Nanobody designs against the head-tail connector protein of Secundilactobacillus kimchicus

Target sequence: MSETSLDDLKVSLRIDGTNSDDMLTRFIETAESFIKNAINSTDDVSDFVAQDKVKPLFETAVIALASVYYEYRSAVSPYSANVVNLSVNAIIGQLRGLYDTYSERGGFCEKS

Starting nanobody, numbered sequentially along the chain: EVQLVESGGGLVQAGGSLRLSCVASGINIENNLIAWYRQPPGNERDWVATILGGYTDYADSVKGRFTVSRDNAKNTLYLQMNSLEPEDTATYYCWDYFNNIWGQGTLVTVSS

A model of the two together, with the target as the first chain:
């Protein structure tokens, strides 16, 4: 997990200090694992999500989900009208489509 | 598809202990936000505890008496309930935040 992801999450949550860094890092790692499994449940997608054309989309979903983890960590409402979940699902759909192309070709077009 | 199945409920005297189980399929509990809720008779569902990666948190009313744990190999979440009080009488549910999926519930009755 990159230092940039933690900094981006802290900006999103308006957190200035480092007191929450261990917890926020765990939330980011958990969100990363969730989204990677949602892309493909059996493949190691780490090389895929690191691709320049994929990484911004992946990190957007990770930050969004980790922000929800932080905001709702101790009193999660069962009401499901969370706009963040809808956006994360849409991004996962896009990532799955990109991954299908990536895995069929053994990478993106720069190889050929 | 996502399914959660709770078990382990029953009748217990005040001061006693019970351990509830929530068996998950279709998700990996290690990388999902999963929570325990309870619904006392005639009341709304109340948040009890959350587990998210290595993070746990508890409602004030159960803190120090209840412990959440998981067995990743069995994809099972546990709620250890100690020093039970009649006010803990409720149907207990596990909940997958992201998919908004509930288990069927397991009834805990604490007699005085």
């Amino acid at each position: 997990m990159s230092e940039t992801s933690l900094d981006d999450l802290k900006v999103s949550l308006r957190i200035d200090g480092t007191n929450s860094d261990d917890m926020l890092t765990r939330f980011i790692e958990t969100a990363e694992s969730f989204i990677k499994n949602a892309i493909n449940s059996t493949d190691d997608v780490s090389d895929f999500v690191a691709q320049d054309k994929v990484k911004p989309l992946f990190e957007t979903a990770v930050i969004a989900l980790a922000s929800v983890y932080y905001e709702y960590r101790s009193a999660v409402s069962p009401y499901s009208a969370n706009v963040v979940n809808l956006s994360v699902n849409a991004i996962i759909g896009q990532l799955r489509g990109l991954y299908d192309t990536y895995s069929e070709r053994g990478g993106f077009c720069e190889k050929s | 598809e996502v399914q959660l199945v709770e078990s382990g409920g029953g009748l217990v005297q005040a001061g006693g202990s019970l351990r509830l189980s929530c068996v998950a399929s279709g998700i990996n509990i290690e990388n999902n936000l999963i929570a325990w809720y309870r619904q006392p008779p005639g009341n709304e569902r109340d948040w009890v505890a959350t587990i998210l990666g290595g993070y746990t948190d508890y409602a004030d009313s159960v803190k120090g008496r209840f412990t959440v744990s998981r067995d990743n190999a069995k994809n099972t979440l546990y709620l250890q309930m100690n020093s039970l009080e009649p006010e803990d009488t409720a149907t207990y549910y596990c909940w997958d935040y992201f998919n908004n999926i509930w288990g069927q519930g397991t009834l805990v009755t604490v007699s005085s």

Nothing here has been measured in a laboratory: the structures are predicted, and each mutation's effect is judged from the computed interface.

The first design changes Tyr97 to Phe and Phe98 to Leu, both in CDR3, and the predicted effect on binding is unfavorable. Phe97 keeps target Val68 and adds Tyr69, Tyr72 and Ala81, but lacks the hydroxyl that let tyrosine hydrogen bond through its side chain to target Asn85. Leu98 holds target Phe34, Leu65 and Asn85 while falling short of Val88 and Asn89. With gains and losses mixed, the contacts do not single out a cause. The starting nanobody remains the reference, the best design so far.

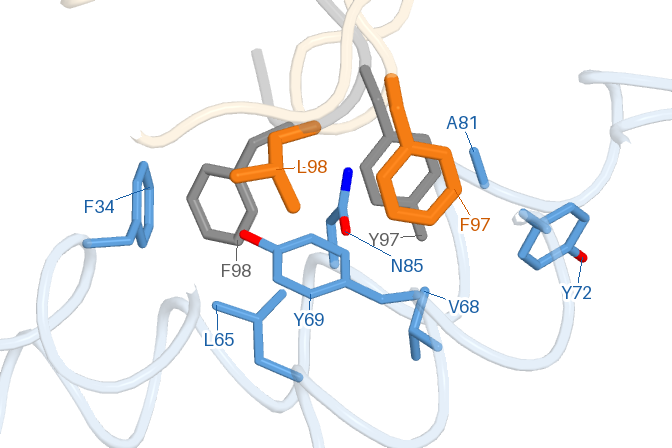
Tyr97 to Phe and Phe98 to Leu near target Phe34, Val68, Tyr69 and Asn85, with old side chains gray, new ones orange and target residues blue. Only one of the repeated predictions is pictured each time, with dashes for its possible hydrogen bonds; the text follows the consensus of the predictions, so the two can differ.

With Asn31 to Glu in CDR1 and Asn100 to Tyr in CDR3, the binder is predicted to engage the target far less strongly than the reference. Asn31 lies against target Ser33 and Phe34 and hydrogen bonds to Ser33, while Asn100 only grazes target Pro78. The variant cannot be placed reliably. A longer, charged side chain may fit poorly against the helix at Ser33, though the added bulk of Tyr100 could also be responsible.

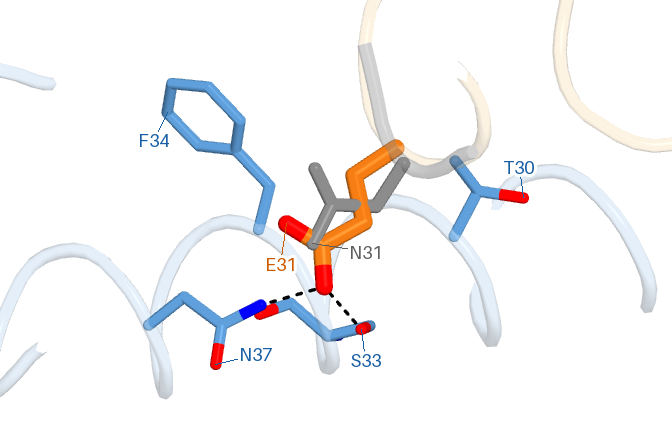
Asn31 to Glu beside target Thr30, Ser33 and Phe34.

The next design combines Tyr55 to Leu in CDR2 with Phe98 to Ile. According to the prediction, it binds far worse than the reference. Tyr55 covers target Met23, Phe27 and Arg73, and Phe98 spans a patch that includes target Phe34, Leu65 and Val88. No dependable pose emerges, so the new contacts are unknown. Both replacements are hydrophobic, which suggests that hydrophobicity alone is not enough at one or both sites.

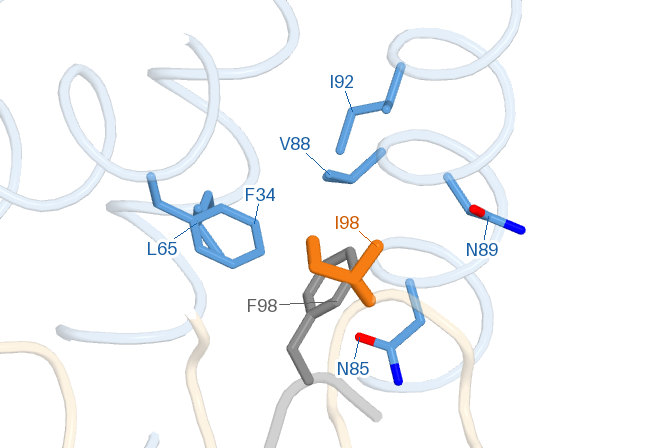
Phe98 to Ile among target Phe34, Leu65, Asn85 and Val88.

Changing Asn31 to Gly and, in CDR2, Leu52 to Phe greatly reduces predicted engagement. Glycine removes the side chain that meets target Ser33 and Phe34. Phenylalanine puts a rigid ring where leucine fits among target Phe27, Thr30 and Tyr69, and may crowd that space. The modelled complex is too uncertain to confirm either explanation.

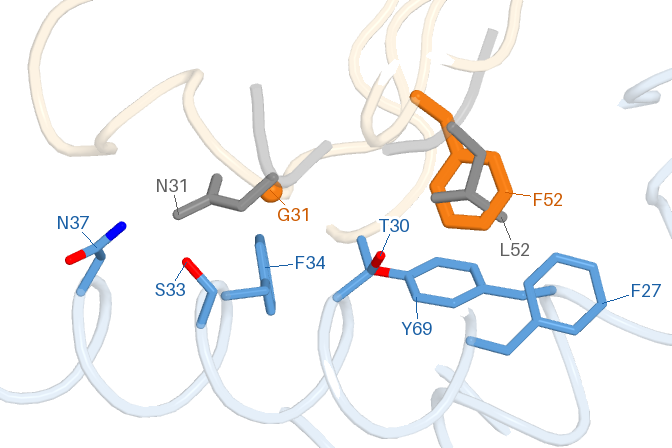
Asn31 to Gly and Leu52 to Phe with target Phe27, Thr30, Ser33, Phe34 and Tyr69.

A design with Trp95 to Met and Phe98 to Met, both in CDR3, is expected to perform worse against the target than the reference. Trp95 rests on target Val76 and Pro78, and Phe98 on the patch around target Phe34. Two flexible chains in place of flat rings may define the binding surface less well, but the variant has no trustworthy pose in which to check this.

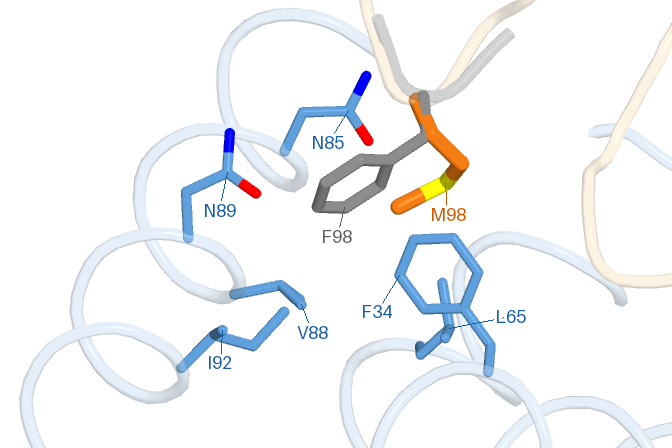
Phe98 to Met near target Phe34, Leu65, Val88 and Asn89.

Leu52 to Ile, made alone, has a favorable predicted effect on binding. Leucine touches target Phe27, Thr30 and Tyr69. Isoleucine keeps both aromatic partners and exchanges Thr30 for Arg73, in a target loop, while binder Phe98 slips off target Leu65. The two side chains are the same size, so the gain probably comes from shape: branching nearer the backbone seems to suit this space. The Ile52 design becomes the reference.

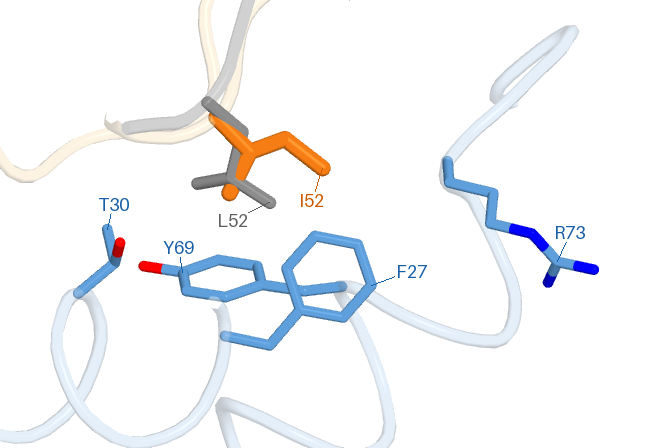
Leu52 to Ile among target Phe27, Thr30, Tyr69 and Arg73.

With Asn31 to Gly and Asn100 to Leu, the binder is modelled to engage less strongly than the reference. Gly31 gives up target Ser33 and Phe34 and makes a backbone hydrogen bond to target Tyr69 instead. Leu100 only brushes target Ala81, much as asparagine brushed Pro78. Elsewhere, binder Asn32 leaves target Phe34, and binder Leu33 and Trp95 leave target Val76, although some new contacts form. Weaker CDR1 packing is a plausible cause, but the mutations are not separated. Neither is kept.

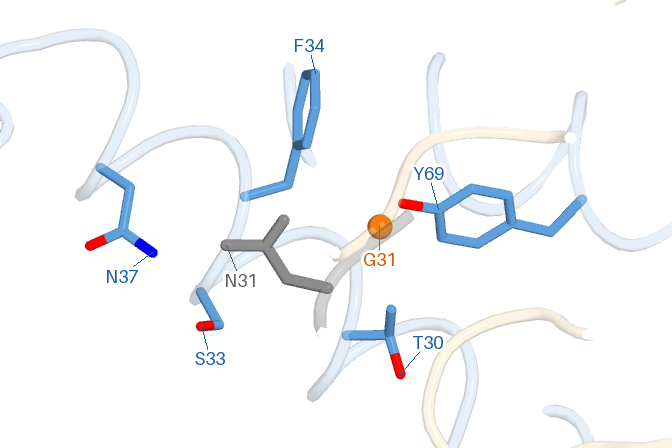
Asn31 to Gly near target Ser33, Phe34 and Tyr69.

Next come Tyr55 to Phe and Trp95 to Gly. The prediction has this variant binding far worse than the reference, with no settled placement on the target. Phe55 retains the ring that faces target Met23, Phe27 and Arg73 and loses only a hydroxyl. Gly95 removes the whole side chain that meets target Val76 and Pro78, and may loosen the base of CDR3. That larger change is the likelier cause, though it is not tested alone.

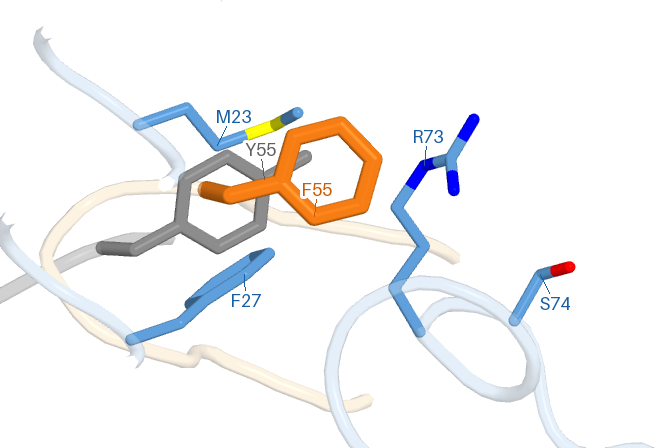
Tyr55 to Phe beside target Met23, Phe27 and Arg73.

Changing Gly54 to Asp in CDR2 together with Phe98 to Asn improves predicted engagement. Gly54 hardly reaches target Arg26, whereas Asp54 lies against it and forms a salt bridge. Asn98 gives up target Asn85, Val88 and Asn89, keeps Phe34 and hydrogen bonds to Tyr69. CDR1 adjusts too: binder Asn31 trades its hydrogen bonds with target Ser33 for contact with Thr30 and a backbone bond to Tyr69, and binder Leu33 moves from target Val76 to Tyr72. Well-matched polar partners appear to outweigh the lost packing, but the credit belongs to the pair. Both mutations enter the reference.

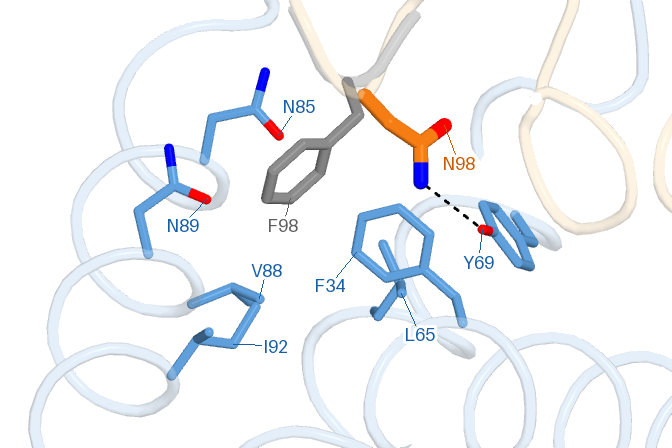
Phe98 to Asn with target Phe34, Tyr69, Asn85 and Val88.

Against the target, a design with Tyr55 to Trp is predicted to perform on par with the reference. The larger ring meets the same target residues, Met23, Phe27 and Arg73. Binder Ile52 picks up target Thr30 and binder Tyr97 picks up target Val83, without a clear benefit. Either ring seems able to cover this site, and the reference keeps Tyr55.

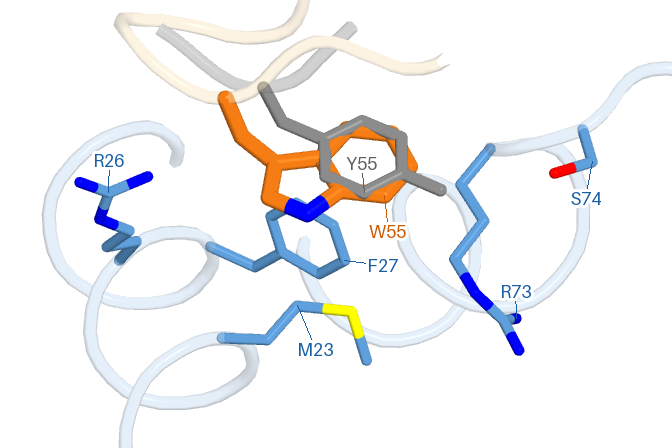
Tyr55 to Trp against target Met23, Phe27 and Arg73.

The computed effect of Tyr97 to Lys with Asn98 to Phe is strongly unfavorable. Tyr97 contacts target Val68, Tyr72, Ala81 and Asn85, with hydrogen bonds to Asn85. Lys97 retains only Tyr72 of these and bonds to the backbone of target Tyr72 and Ser74. Phe98 regains its hydrophobic patch but loses the bond to target Tyr69, and binder Asp57 loses its bond to target Ser74. The charged lysine seems to favor backbone oxygens over the nonpolar surface at Val68, although the change at 98 may share the blame.

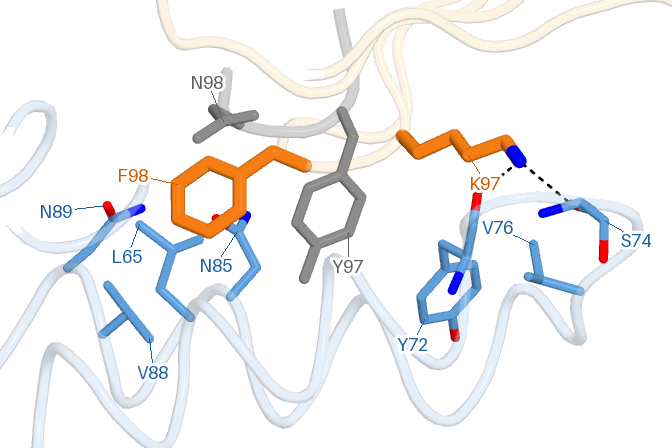
Tyr97 to Lys and Asn98 to Phe with target Leu65, Tyr72, Ser74 and Asn85.

With Thr50 to Asn and Asp57 to Arg, both in CDR2, the binder is expected to engage far less strongly than the reference. Thr50 sits against target Arg73, and Asp57 hydrogen bonds to target Ser74 in the same loop. Arg57 replaces that short acceptor with a long, positive side chain near Arg73, which could repel it. This remains an inference, since the pose is unreliable and Thr50 changes as well.

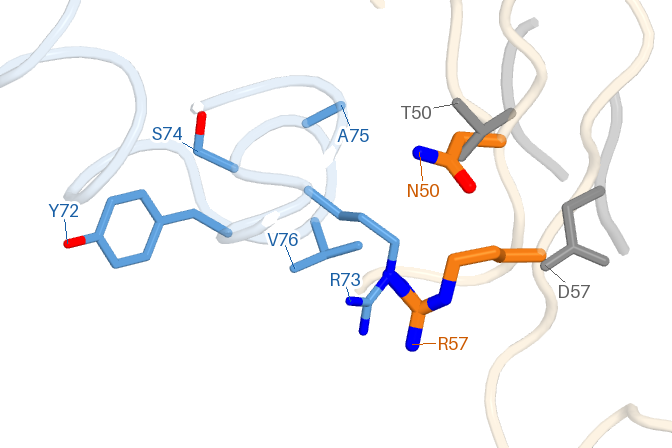
Thr50 to Asn and Asp57 to Arg along target Arg73, Ser74 and Ala75.

Another design carries Asp57 to Thr and Asn98 to Ser. According to the prediction, it binds far worse than the reference and finds no convincing position. The original side chains hydrogen bond to target Ser74 and Tyr69, respectively. Both replacements remain polar, but their hydroxyls sit closer to the backbone and may not reach those partners.

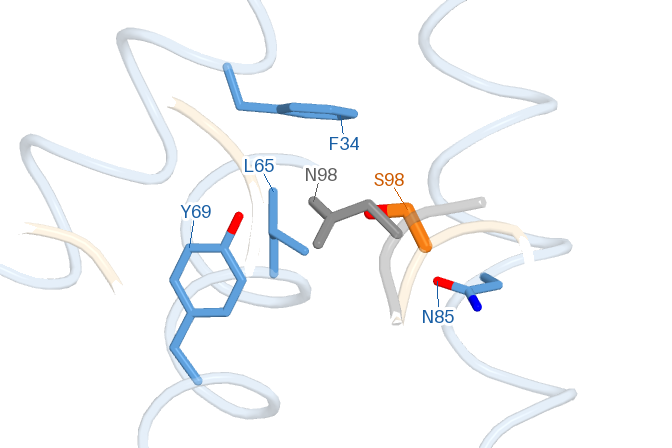
Asn98 to Ser, with the variant laid onto the earlier design's pose, near target Phe34, Leu65, Tyr69 and Asn85.

Ile52 to Ala with Asn98 to Phe sharply reduces predicted engagement. Where isoleucine fills the space among target Phe27, Tyr69 and Arg73, alanine only skims Phe27 and Thr30, and nearby binder Asp54 loses its salt bridge to target Arg26. Phe98 again spreads from target Phe34 to Val88 and Asn89 at the cost of the Tyr69 bond. An underfilled site at 52 is a reasonable explanation, but the return of Phe98 may also contribute.

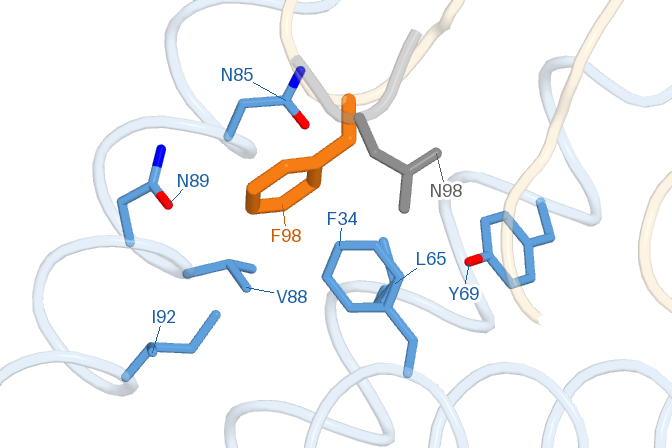
Asn98 to Phe among target Phe34, Leu65, Tyr69 and Val88.

A design with Tyr55 to Trp and Tyr97 to Leu is predicted to perform better against the target than the reference. Trp55 keeps target Met23, Phe27 and Arg73. Leu97 holds target Val68 and Tyr72 and its backbone bond to Asn85, while dropping Ala81 and the side-chain bond to Asn85. Binder Asn98 now also lies against target Tyr69. Since Trp55 alone makes no clear difference, Leu97 is the probable source of the gain, perhaps because a compact nonpolar side chain lets CDR3 settle more closely. This design becomes the reference.

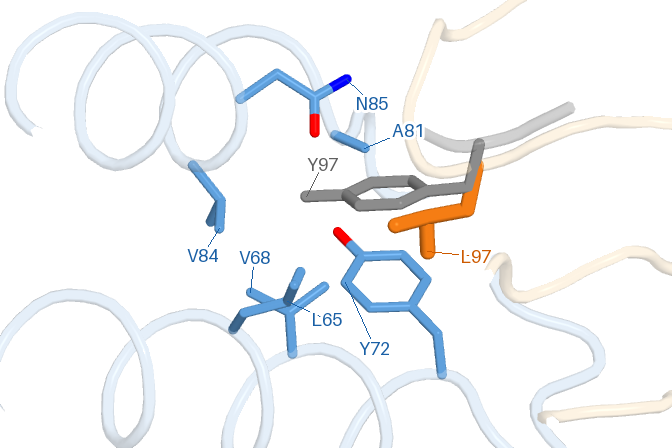
Tyr97 to Leu beside target Val68, Tyr72, Ala81 and Asn85.

Asn32 to His, in CDR1, is neutral for predicted binding. Both side chains rest against target Phe34, and the imidazole ring finds no additional partner. The position appears to tolerate either, and Asn32 stays.

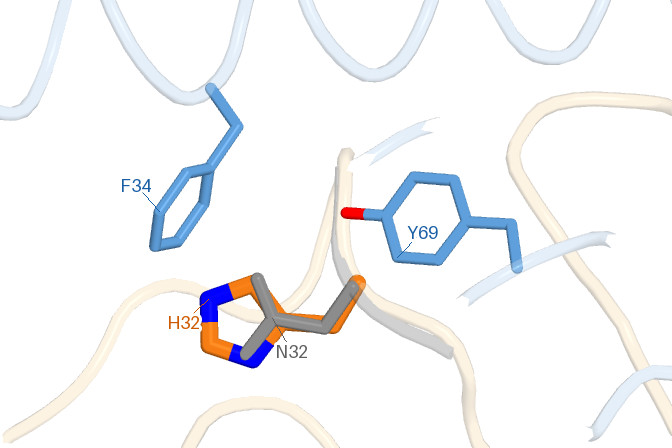
Asn32 to His near target Phe34 and Tyr69.

With Trp55 to Tyr, the binder is modelled to engage about as strongly as the reference. Tyrosine covers target Met23, Phe27 and Arg73 just as tryptophan does. Because this variant keeps Leu97, it supports assigning the earlier gain to that mutation. The reference retains Trp55.

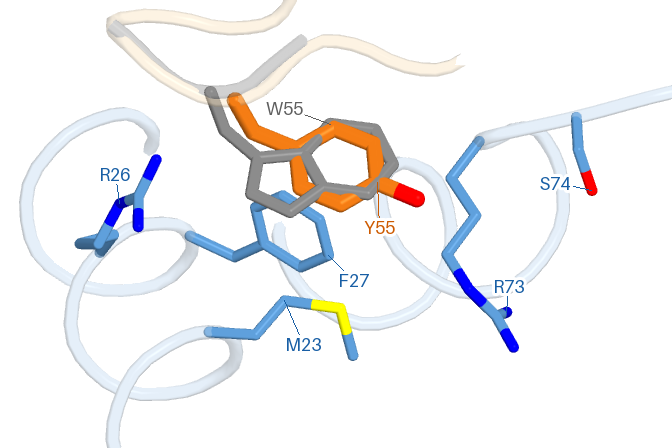
Trp55 to Tyr against target Met23, Phe27 and Arg73.

The best design overall carries Leu52 to Ile, Gly54 to Asp, Tyr55 to Trp, Tyr97 to Leu and Phe98 to Asn. It is predicted to bind far better than the starting nanobody, and its interface is modelled with confidence.

Final sequence: EVQLVESGGGLVQAGGSLRLSCVASGINIENNLIAWYRQPPGNERDWVATIIGDWTDYADSVKGRFTVSRDNAKNTLYLQMNSLEPEDTATYYCWDLNNNIWGQGTLVTVSS

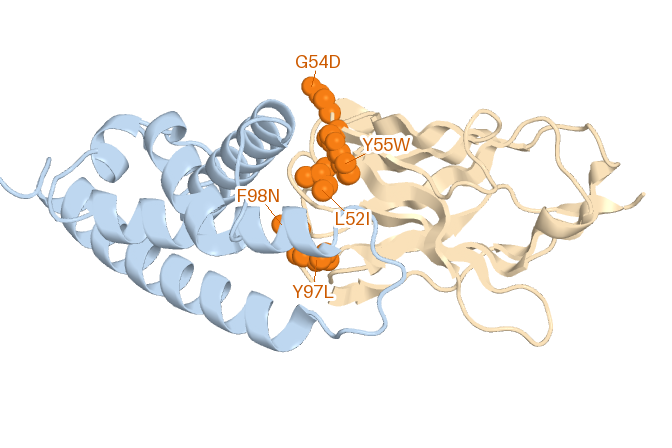
The whole final complex, with the target pale blue, the binder pale orange and the side chains that differ from the start as orange spheres.

On this target, the predictions favor closely fitted nonpolar side chains surrounded by well-placed hydrogen bonds. Binder position 52 prefers isoleucine to leucine in the space bounded by target Phe27, Thr30, Tyr69 and Arg73. Position 55 takes tyrosine or tryptophan equally well over target Met23, Phe27 and Arg73. Position 97 does best with leucine against target Val68 and Tyr72, its backbone bonding to Asn85. Asn98, which touches target Phe34 and bonds to Tyr69, is favored together with Asp54. Their separate contributions are unknown, and the salt bridge from Asp54 to target Arg26 is not among the final contacts.

Around these positions, the predictions support keeping binder Asn31 against target Thr30, Ser33 and Phe34, Thr50 at target Arg73, and Asp57 bonded to target Ser74. Binder Leu33 on target Tyr69 and Tyr72 and framework Trp47 on target Ser74 and Ala75 also contribute contacts but are untested. Binder Asn100 bonds to target Asn82, and position 32 accepts asparagine or histidine.

The predictions disfavor designs with a positive charge at binder position 57 or 97, alanine or phenylalanine at 52, glycine or glutamate at 31, leucine at 55, or a replacement for Trp95. Restoring Phe98 also accompanies large predicted losses despite its broad contact. All of these warnings come from paired mutations, so they are less certain than the single-mutation comparisons.